Mutating a nanobody against a Limosilactobacillus minor capsid protein

Target, the minor capsid protein from Limosilactobacillus (possibly one domain of it): MDLADRLLDVINGLELPATCYLSAITGKENPELGLLMLPNSNVIWQDYVGNRQEQRVFELTMAGEDEATVNDTLWKVANLIGDPDFTLQSQDDSFIFDLLTVNSFPTLATVDTSNRFIYTFDFTVQVEVYKKGK

Starting nanobody, numbered sequentially rather than by an antibody scheme: QVQLVESGGGLVQAGDSLRLSCAASGRTLSLFRMGWFRQAPGKERERVASILVRNDSTDYADSVKGRFTISRDNAKRTLYLQMNTLKPEDTAVYYCAARDLNEPPYWGQGTQVTVSS

Predicted complex (target, then binder):
């Protein structure tokens, strides 16, 4: 399922002060932007052949020395993906996009030992997965 | 409950066009997504196309992209599938599907499409 890759494409299509990677904050970049898929994803409904609707929870985290830049960057992403008209298209037909819900607004999570502000927000993506004909 | 009735199927030659219709009735006030699926003899049912009711965002199976177009008429509560450049491998029973948010789909009874070479 290429859902996370399509989210990265959308996020990195914005002109942001950091490139978003599918990773935790590592310190490899400054500022640094990371997208994680959290373990609290679940199946909403499933049929006997394995067609299903899933929800997947993501967390977007940004670390940086300038708090205003970190906050503004996360809000740019939140406003884009939280738009009622927001949609995604799978490139390998592995999912059908239903809905993206921003669960919390961008907020300060912590300041790290290098004096970087760490902001985060969470969102849920609901998708449908259908068996391909053989 | 929601009732879905497909029409417009038939026997056609390769290269022809058909337009399928699906009339929705009953409790349709909270539909979230509508779509077309197909099942060829001896094969599993597969997704053909779907449309998101709130903004008409569409998706298509790779095998039909550029040839098929899904659309709907909200005033008539009708879903359409325009099928152009039909091929023998498009031969199947075509099913209309509709679902509410976070609910499994409702299914129509299907309409037969047969494409002869």

All structures and binding outcomes here come from prediction, and none has been measured.

1. Does the Phe32Leu/Val53Pro/Glu103Ser variant enhance predicted binding over the parent sequence, meaning the best design so far? The binder's Phe32 (CDR1) rests on target Asp98, Val53 (CDR2) has no stable contact, and the Glu103 backbone (CDR3) hydrogen-bonds to target Trp45. Result: No, it greatly reduces predicted binding. The variant cannot be placed reliably on the target, and the mutations cannot be judged separately. The parent stays.

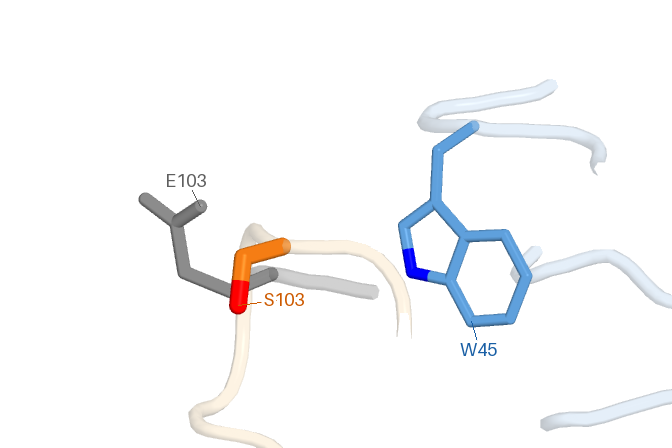
Glu103Ser beside target Trp45, with the old side chain gray, the new one orange and target residues blue. The close-ups each come from a single predicted structure, whose polar contacts are dashed; the text goes by what most predictions agree on, which may be fewer bonds.

2. Is the nanobody predicted to bind worse after Asn102Met? Asn102, in CDR3, lies against target Ile44. Result: Yes, it is predicted to bind worse. Methionine still meets Ile44, but the binder's Arg54 loses its hydrogen bond to the backbone of target Asp98. The longer, nonpolar side chain may shift how the binder sits. Asparagine stays.

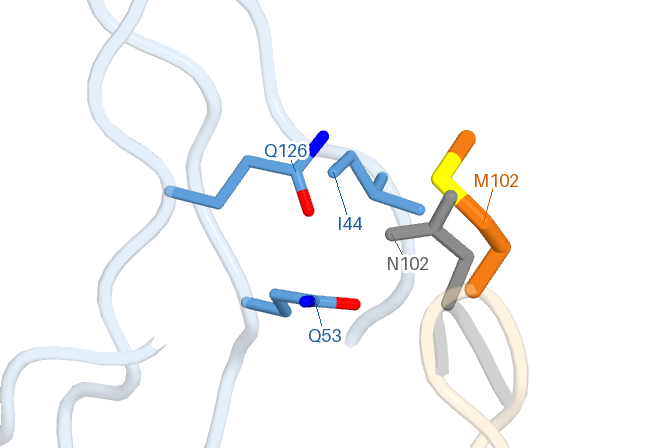
Asn102Met with target Ile44, Gln53 and Gln126.

3. How would you characterise the effect of Arg99Ser? Arg99, in CDR3, forms salt bridges with target Asp98 and Glu128 and leans on the latter. Result: Strongly unfavourable: predicted binding suffers badly, and no dependable complex emerges. Serine has neither the reach nor the positive charge to pair with these acidic strand residues, which probably explains the loss. Arginine stays.

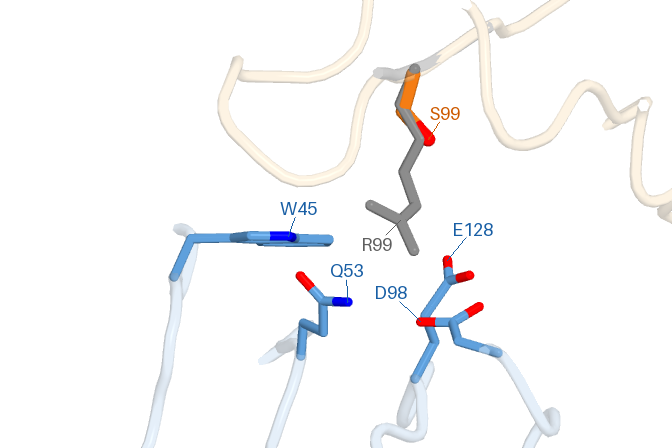
Arg99Ser, laid onto the earlier design's pose, with target Trp45, Gln53, Asp98 and Glu128.

4. True or false: Phe32Leu alone changes predicted binding very little. The parent's Phe32 ring lies against target Asp98. Result: False; predicted binding deteriorates, though less than in variant 1. Leucine still touches Asp98, so the contacts offer no clear cause. A broad, flat ring may fill this space or support CDR1 better. Phenylalanine stays.

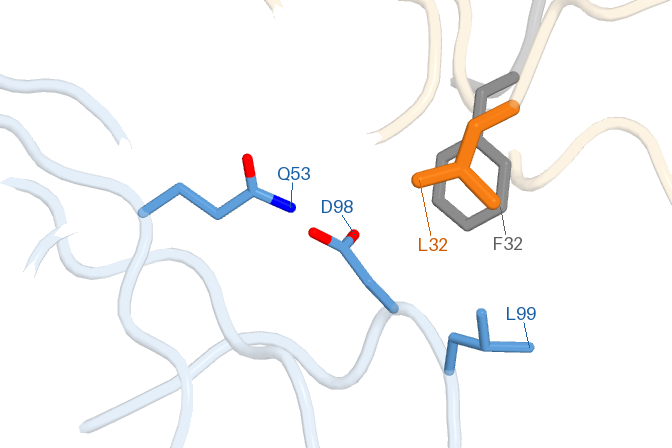
Phe32Leu with target Gln53, Asp98 and Leu99.

5. Does predicted binding go down after Asp59Gly? Asp59, in CDR2, sits against target Ile96. Result: Yes, it goes down. Glycine gives up Ile96 and only grazes target Gln89. The binder's Arg33 now meets Ile96 and its Asn102 hydrogen-bonds to target Gln53, but Arg54 loses its bond to the target's Asp98 backbone. Position 59 seems to need a side chain to cover this surface, and the mutation is dropped.

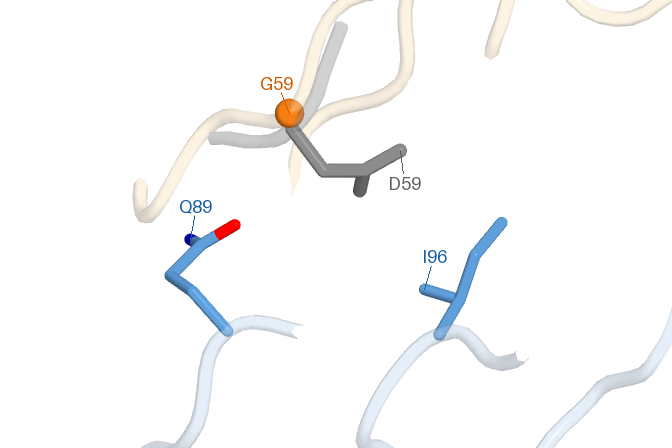
Asp59Gly with target Gln89 and Ile96.

6. What does Ser50Asn/Asn102Gly do to binding? Ser50, in CDR2, just brushes target Ile96, while Asn102 rests on target Ile44. Result: It sharply weakens predicted binding, leaving no trustworthy pose. Asparagine could crowd position 50, or glycine could loosen CDR3 and forfeit the Ile44 contact. Neither mutation is isolated, and neither is kept.

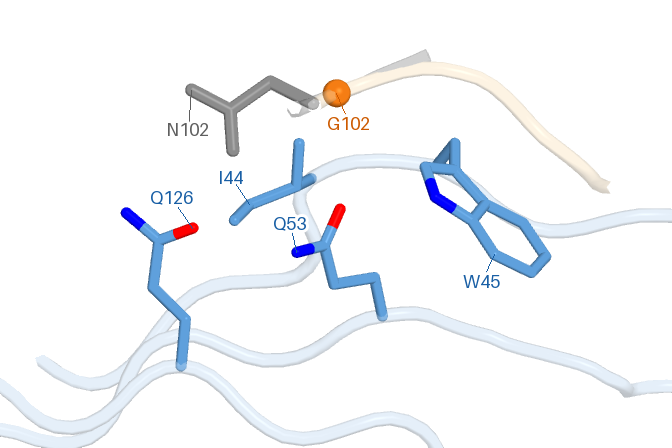
Asn102Gly with target Ile44, Trp45, Gln53 and Gln126.

7. Does the Leu31Ile/Ser57Ala variant enhance binding? Leu31, in CDR1, has no lasting target contact, and Ser57, in CDR2, lightly touches target Thr87 and Gln89. Result: Yes, it enhances predicted binding. Ile31 makes no steady contact either, Ala57 skims only Thr87, and the binder's Asn102 gains a hydrogen bond to target Gln53. The benefit may come from a small adjustment of the loops, but cannot be assigned to either mutation. Both enter the parent sequence.

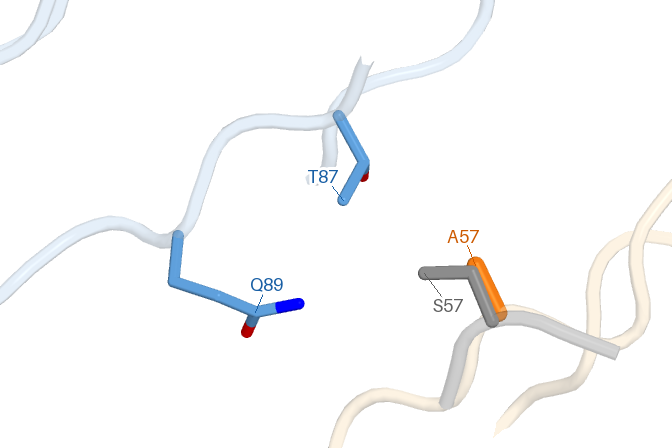
Ser57Ala with target Thr87 and Gln89.

8. Is the nanobody a poorer binder than its parent after Ser30Asp? Ser30, in CDR1, makes no steady contact with the target. Result: No, it is predicted to bind better. Aspartate makes none either, so the contacts do not explain the gain; an effect on loop shape is possible. Asp30 is carried forward.

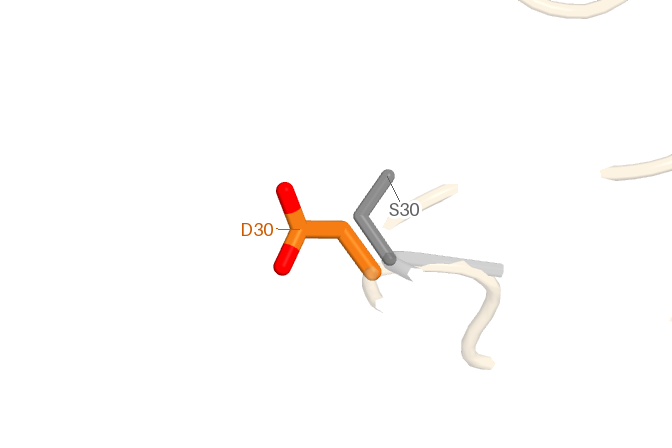
Ser30Asp, with no target residue close enough to be drawn.

9. What is the effect of Met34Leu/Ala57Arg/Glu103Ser? Met34, in CDR1, has no stable target contact, Ala57 grazes target Thr87, and the Glu103 backbone bonds to target Trp45. Result: Unfavourable: predicted binding suffers. Leu34 has no stable contact, Ser103 keeps the backbone bond, and Arg57 both presses on Thr87 and hydrogen-bonds to it. However, hydrogen bonds vanish between binder Arg54 and target Asp98, binder Thr58 and target Gln89, and binder Asn102 and target Gln53. These losses may outweigh the new contact, though no single mutation can be blamed. The parent stays.

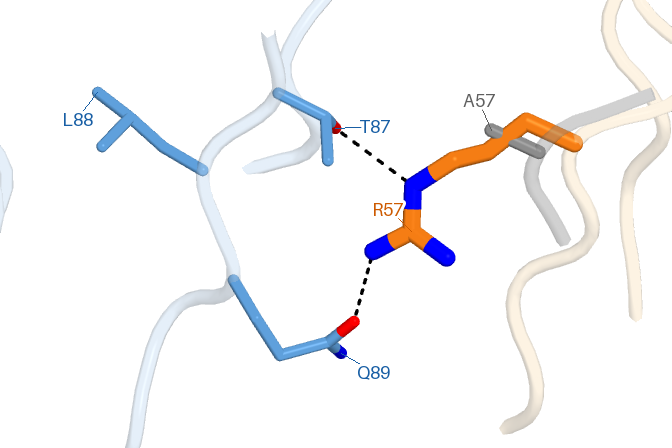
Ala57Arg with target Thr87, Leu88 and Gln89.

10. True or false: Leu29Ser makes little difference to predicted binding. Leu29, in CDR1, has no persistent contact with the target. Result: False; predicted binding deteriorates. Serine has none either, and the interface gives no explanation. Leucine may help support the loop in this particular parent, which is retained.

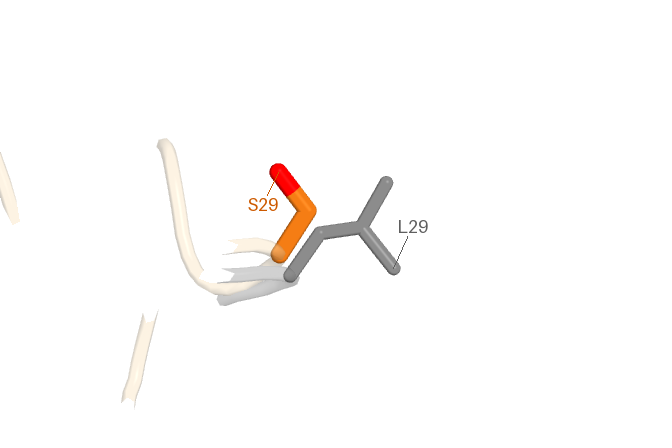
Leu29Ser, with no target residue near enough to be drawn.

11. Does predicted binding fall after Glu103Pro? Glu103 hydrogen-bonds to target Trp45 through its backbone. Result: Yes, it falls steeply, and no reliable pose is found. Proline lacks a backbone NH and restricts the chain's angles, so it probably disrupts the pairing with the target's strand, which serine preserves in variant 9. Glutamate stays.

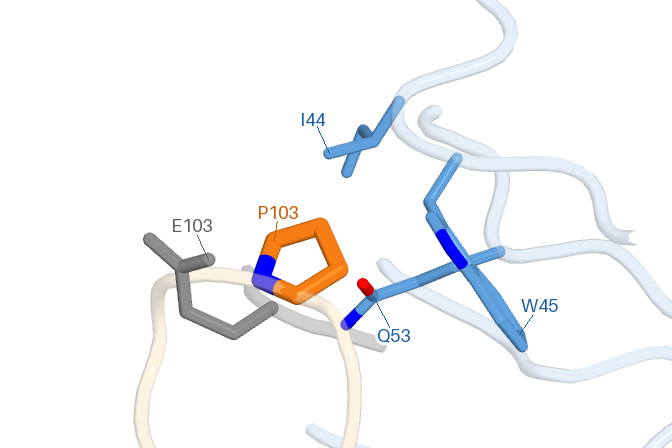
Glu103Pro with target Ile44, Trp45 and Gln53.

12. What does Arg54Gly/Leu101Met do to binding? Arg54, in CDR2, hydrogen-bonds to the backbone of target Pro84 and Asp98, while Leu101, in CDR3, only brushes target Leu99 and Gln126. Result: It greatly weakens predicted binding, with no credible placement on the target. Losing arginine's long hydrogen-bond donor is a plausible cause, although Met101 may contribute. Both mutations are dropped.

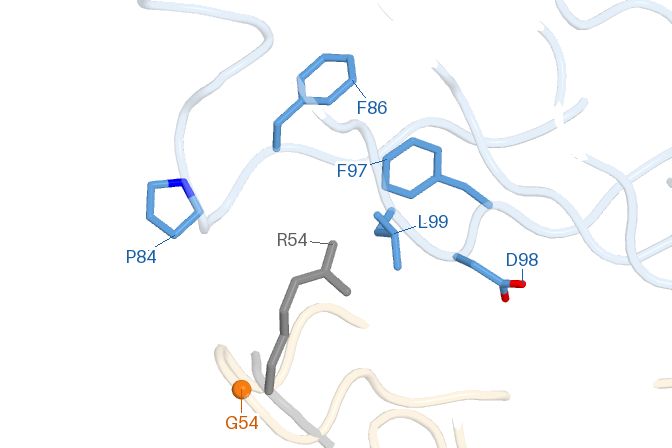
Arg54Gly with target Pro84, Phe86, Phe97, Asp98 and Leu99.

13. Does the Phe32Ile/Leu52Arg variant enhance binding? Phe32 lies on target Asp98, which Leu52, in CDR2, touches only lightly. Result: No, it greatly reduces predicted binding. Ile32 hardly reaches Asp98, and Arg52 bonds to that residue's backbone. The binder's Arg54 loses its own bond there, instead meeting target Pro84 and forming a salt bridge with target Asp85. Binder Arg33 gains contact with target Ile96, but binder Asn102 loses its bonds to target Gln53 and Gln126. The new arginine may displace Arg54, and losing the ring may also hurt, as in variant 4. The parent stays.

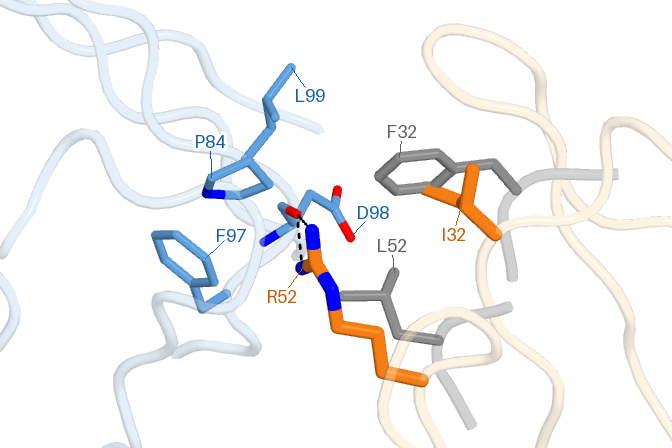
Phe32Ile/Leu52Arg with target Pro84, Phe97, Asp98 and Leu99.

14. Does Leu29Ser/Thr58Ser/Asp100Tyr leave the nanobody binding worse than its parent? Leu29 and Asp100 (CDR3) have no steady target contacts, and the Thr58 backbone (CDR2) hydrogen-bonds to target Gln89. Result: No, it is predicted to bind better. Ser58 keeps the backbone bond, Ser29 and Tyr100 make no lasting contacts, and binder Asn102 loses its bond to target Gln126, so the contacts do not account for the gain. Since Leu29Ser alone is unfavourable, the benefit presumably comes from the other mutations or from the combination. All three are carried forward.

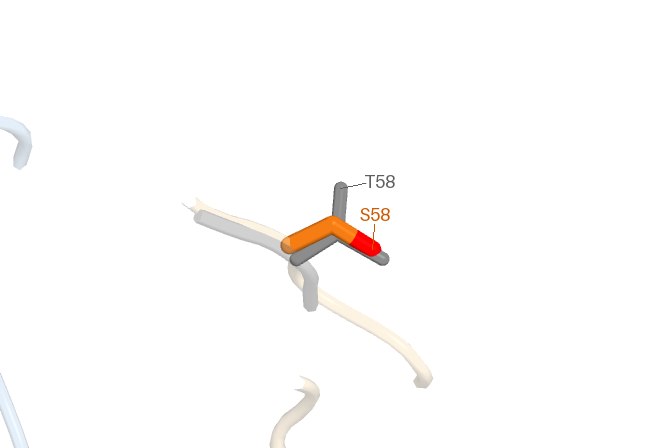
Thr58Ser, with no target residue close enough to be drawn.

15. How would you describe the effect of Arg54Leu/Asn102Asp? Arg54 bonds to the backbone of target Pro84 and Asp98, while Asn102 rests on target Ile44 and hydrogen-bonds to target Gln53. Result: Strongly unfavourable: predicted binding suffers badly, and no convincing complex forms. Leucine's side chain cannot donate hydrogen bonds, and aspartate replaces a neutral amide with a negative charge facing an already acidic site. Either could be responsible, and the parent stays.

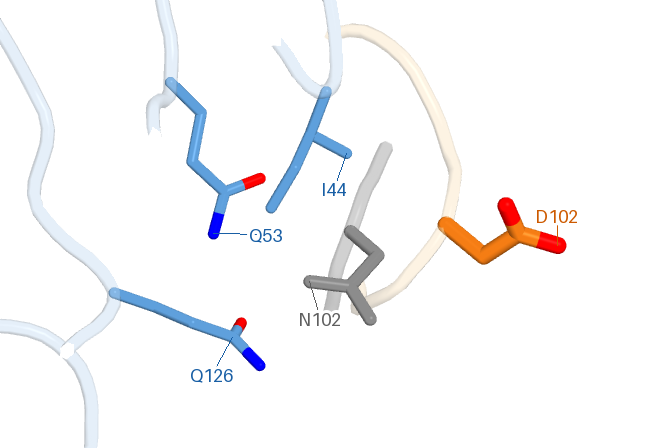
Asn102Asp, laid onto the earlier design's pose, with target Ile44, Gln53 and Gln126.

16. True or false: Asp59Phe changes predicted binding very little. Asp59 lies against target Ile96. Result: False; predicted binding improves. Phenylalanine spreads across target Thr87, Gln89, Ile96 and Phe97. An aromatic ring probably suits this partly hydrophobic patch better than a small charged group, which agrees with the loss seen when glycine leaves it uncovered. Phe59 joins the parent sequence.

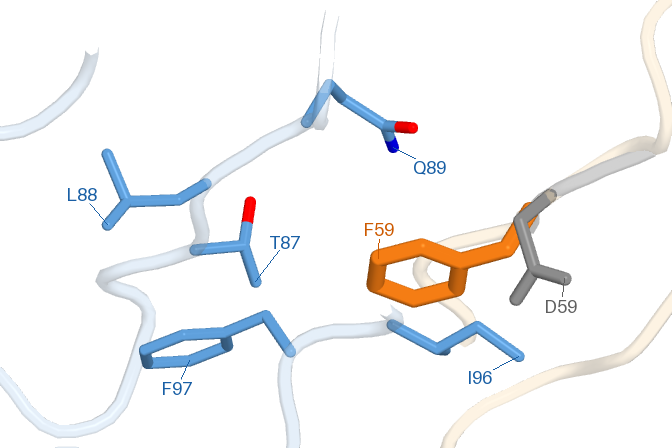
Asp59Phe with target Thr87, Leu88, Gln89, Ile96 and Phe97.

17. Does predicted binding drop after Pro104Glu? Pro104, in CDR3, rests against target Trp45. Result: No, it stays about level. Glutamate also lies against Trp45, perhaps through the nonpolar part of its side chain, so the proline ring appears dispensable here. With no gain, the parent keeps Pro104.

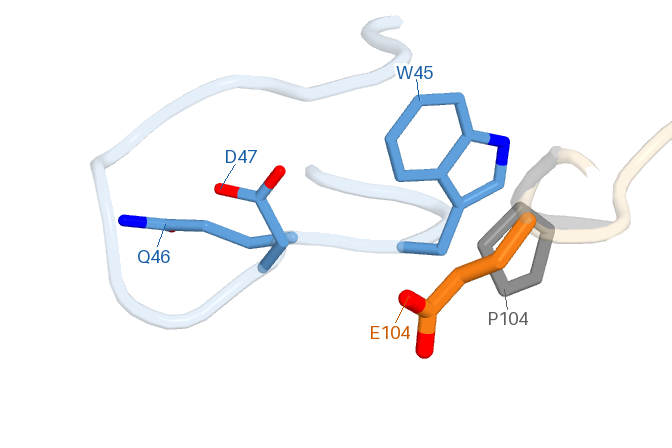
Pro104Glu with target Trp45, Gln46 and Asp47.

18. What does Glu103Ser do to binding on its own? Glu103 makes a backbone hydrogen bond to target Trp45. Result: Nothing notable; predicted binding holds steady. Serine keeps the bond, suggesting that the main chain matters most here and that the losses in variants 1 and 9 probably stem from their other mutations. The parent keeps Glu103.

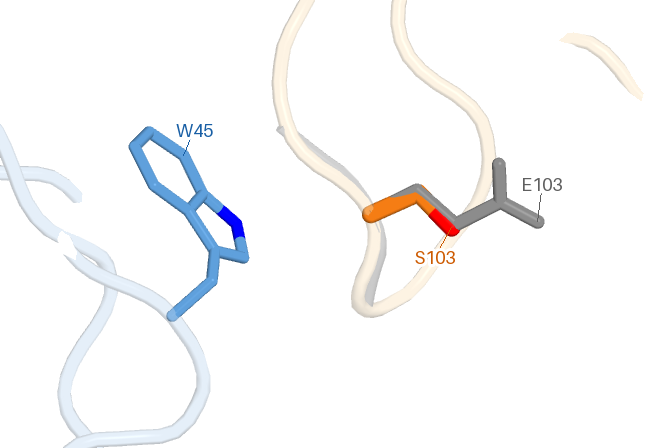
Glu103Ser with target Trp45.

The best design overall is variant 16, which carries Leu29Ser/Ser30Asp/Leu31Ile/Ser57Ala/Thr58Ser/Asp59Phe/Asp100Tyr. It has a confidently modelled interface and is predicted to bind far better than the starting nanobody.

Final sequence: QVQLVESGGGLVQAGDSLRLSCAASGRTSDIFRMGWFRQAPGKERERVASILVRNDASFYADSVKGRFTISRDNAKRTLYLQMNTLKPEDTAVYYCAARYLNEPPYWGQGTQVTVSS

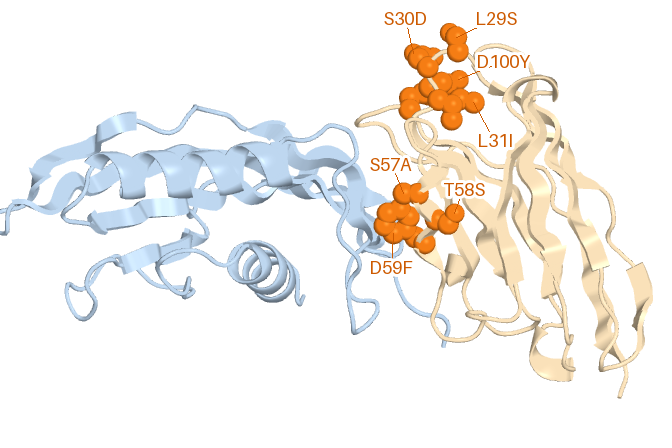
The whole final complex, with the target pale blue, the binder pale orange and the side chains that differ from the start as orange spheres.

What does this target want from a binder? The predictions favour positive charge opposite its acidic Asp98 and Glu128, supplied by the binder's Arg99 and Arg33. They also favour aromatic rings at binder position 32, over target Asp98 and Leu99, and at position 59, over the patch around target Ile96 and Phe97. Arginine appears to suit position 54, where it reaches the target's backbone, although it is only ever replaced alongside another mutation.

In CDR3, the predictions favour asparagine at 102, which in the final model touches target Ile44 and hydrogen-bonds to Gln53 and Gln126. Binder positions 103 to 105 run along target Trp45, with serine tolerated at 103 and glutamate at 104. In the framework, Phe37 and Arg47 rest on target Tyr130, and Arg47 pairs with target Asp93. Like Arg33, they are never mutated, so their importance is inferred from contacts alone.

The predictions argue against serine at 99, leucine at 32, glycine at 59, methionine at 102 and proline at 103. They also caution against adding arginines in CDR2, since the variants that do so gain new bonds but lose established ones. Positions with no steady target contact, such as 29 and 30, can still move predicted binding in either direction and are best judged in the sequence that will carry them.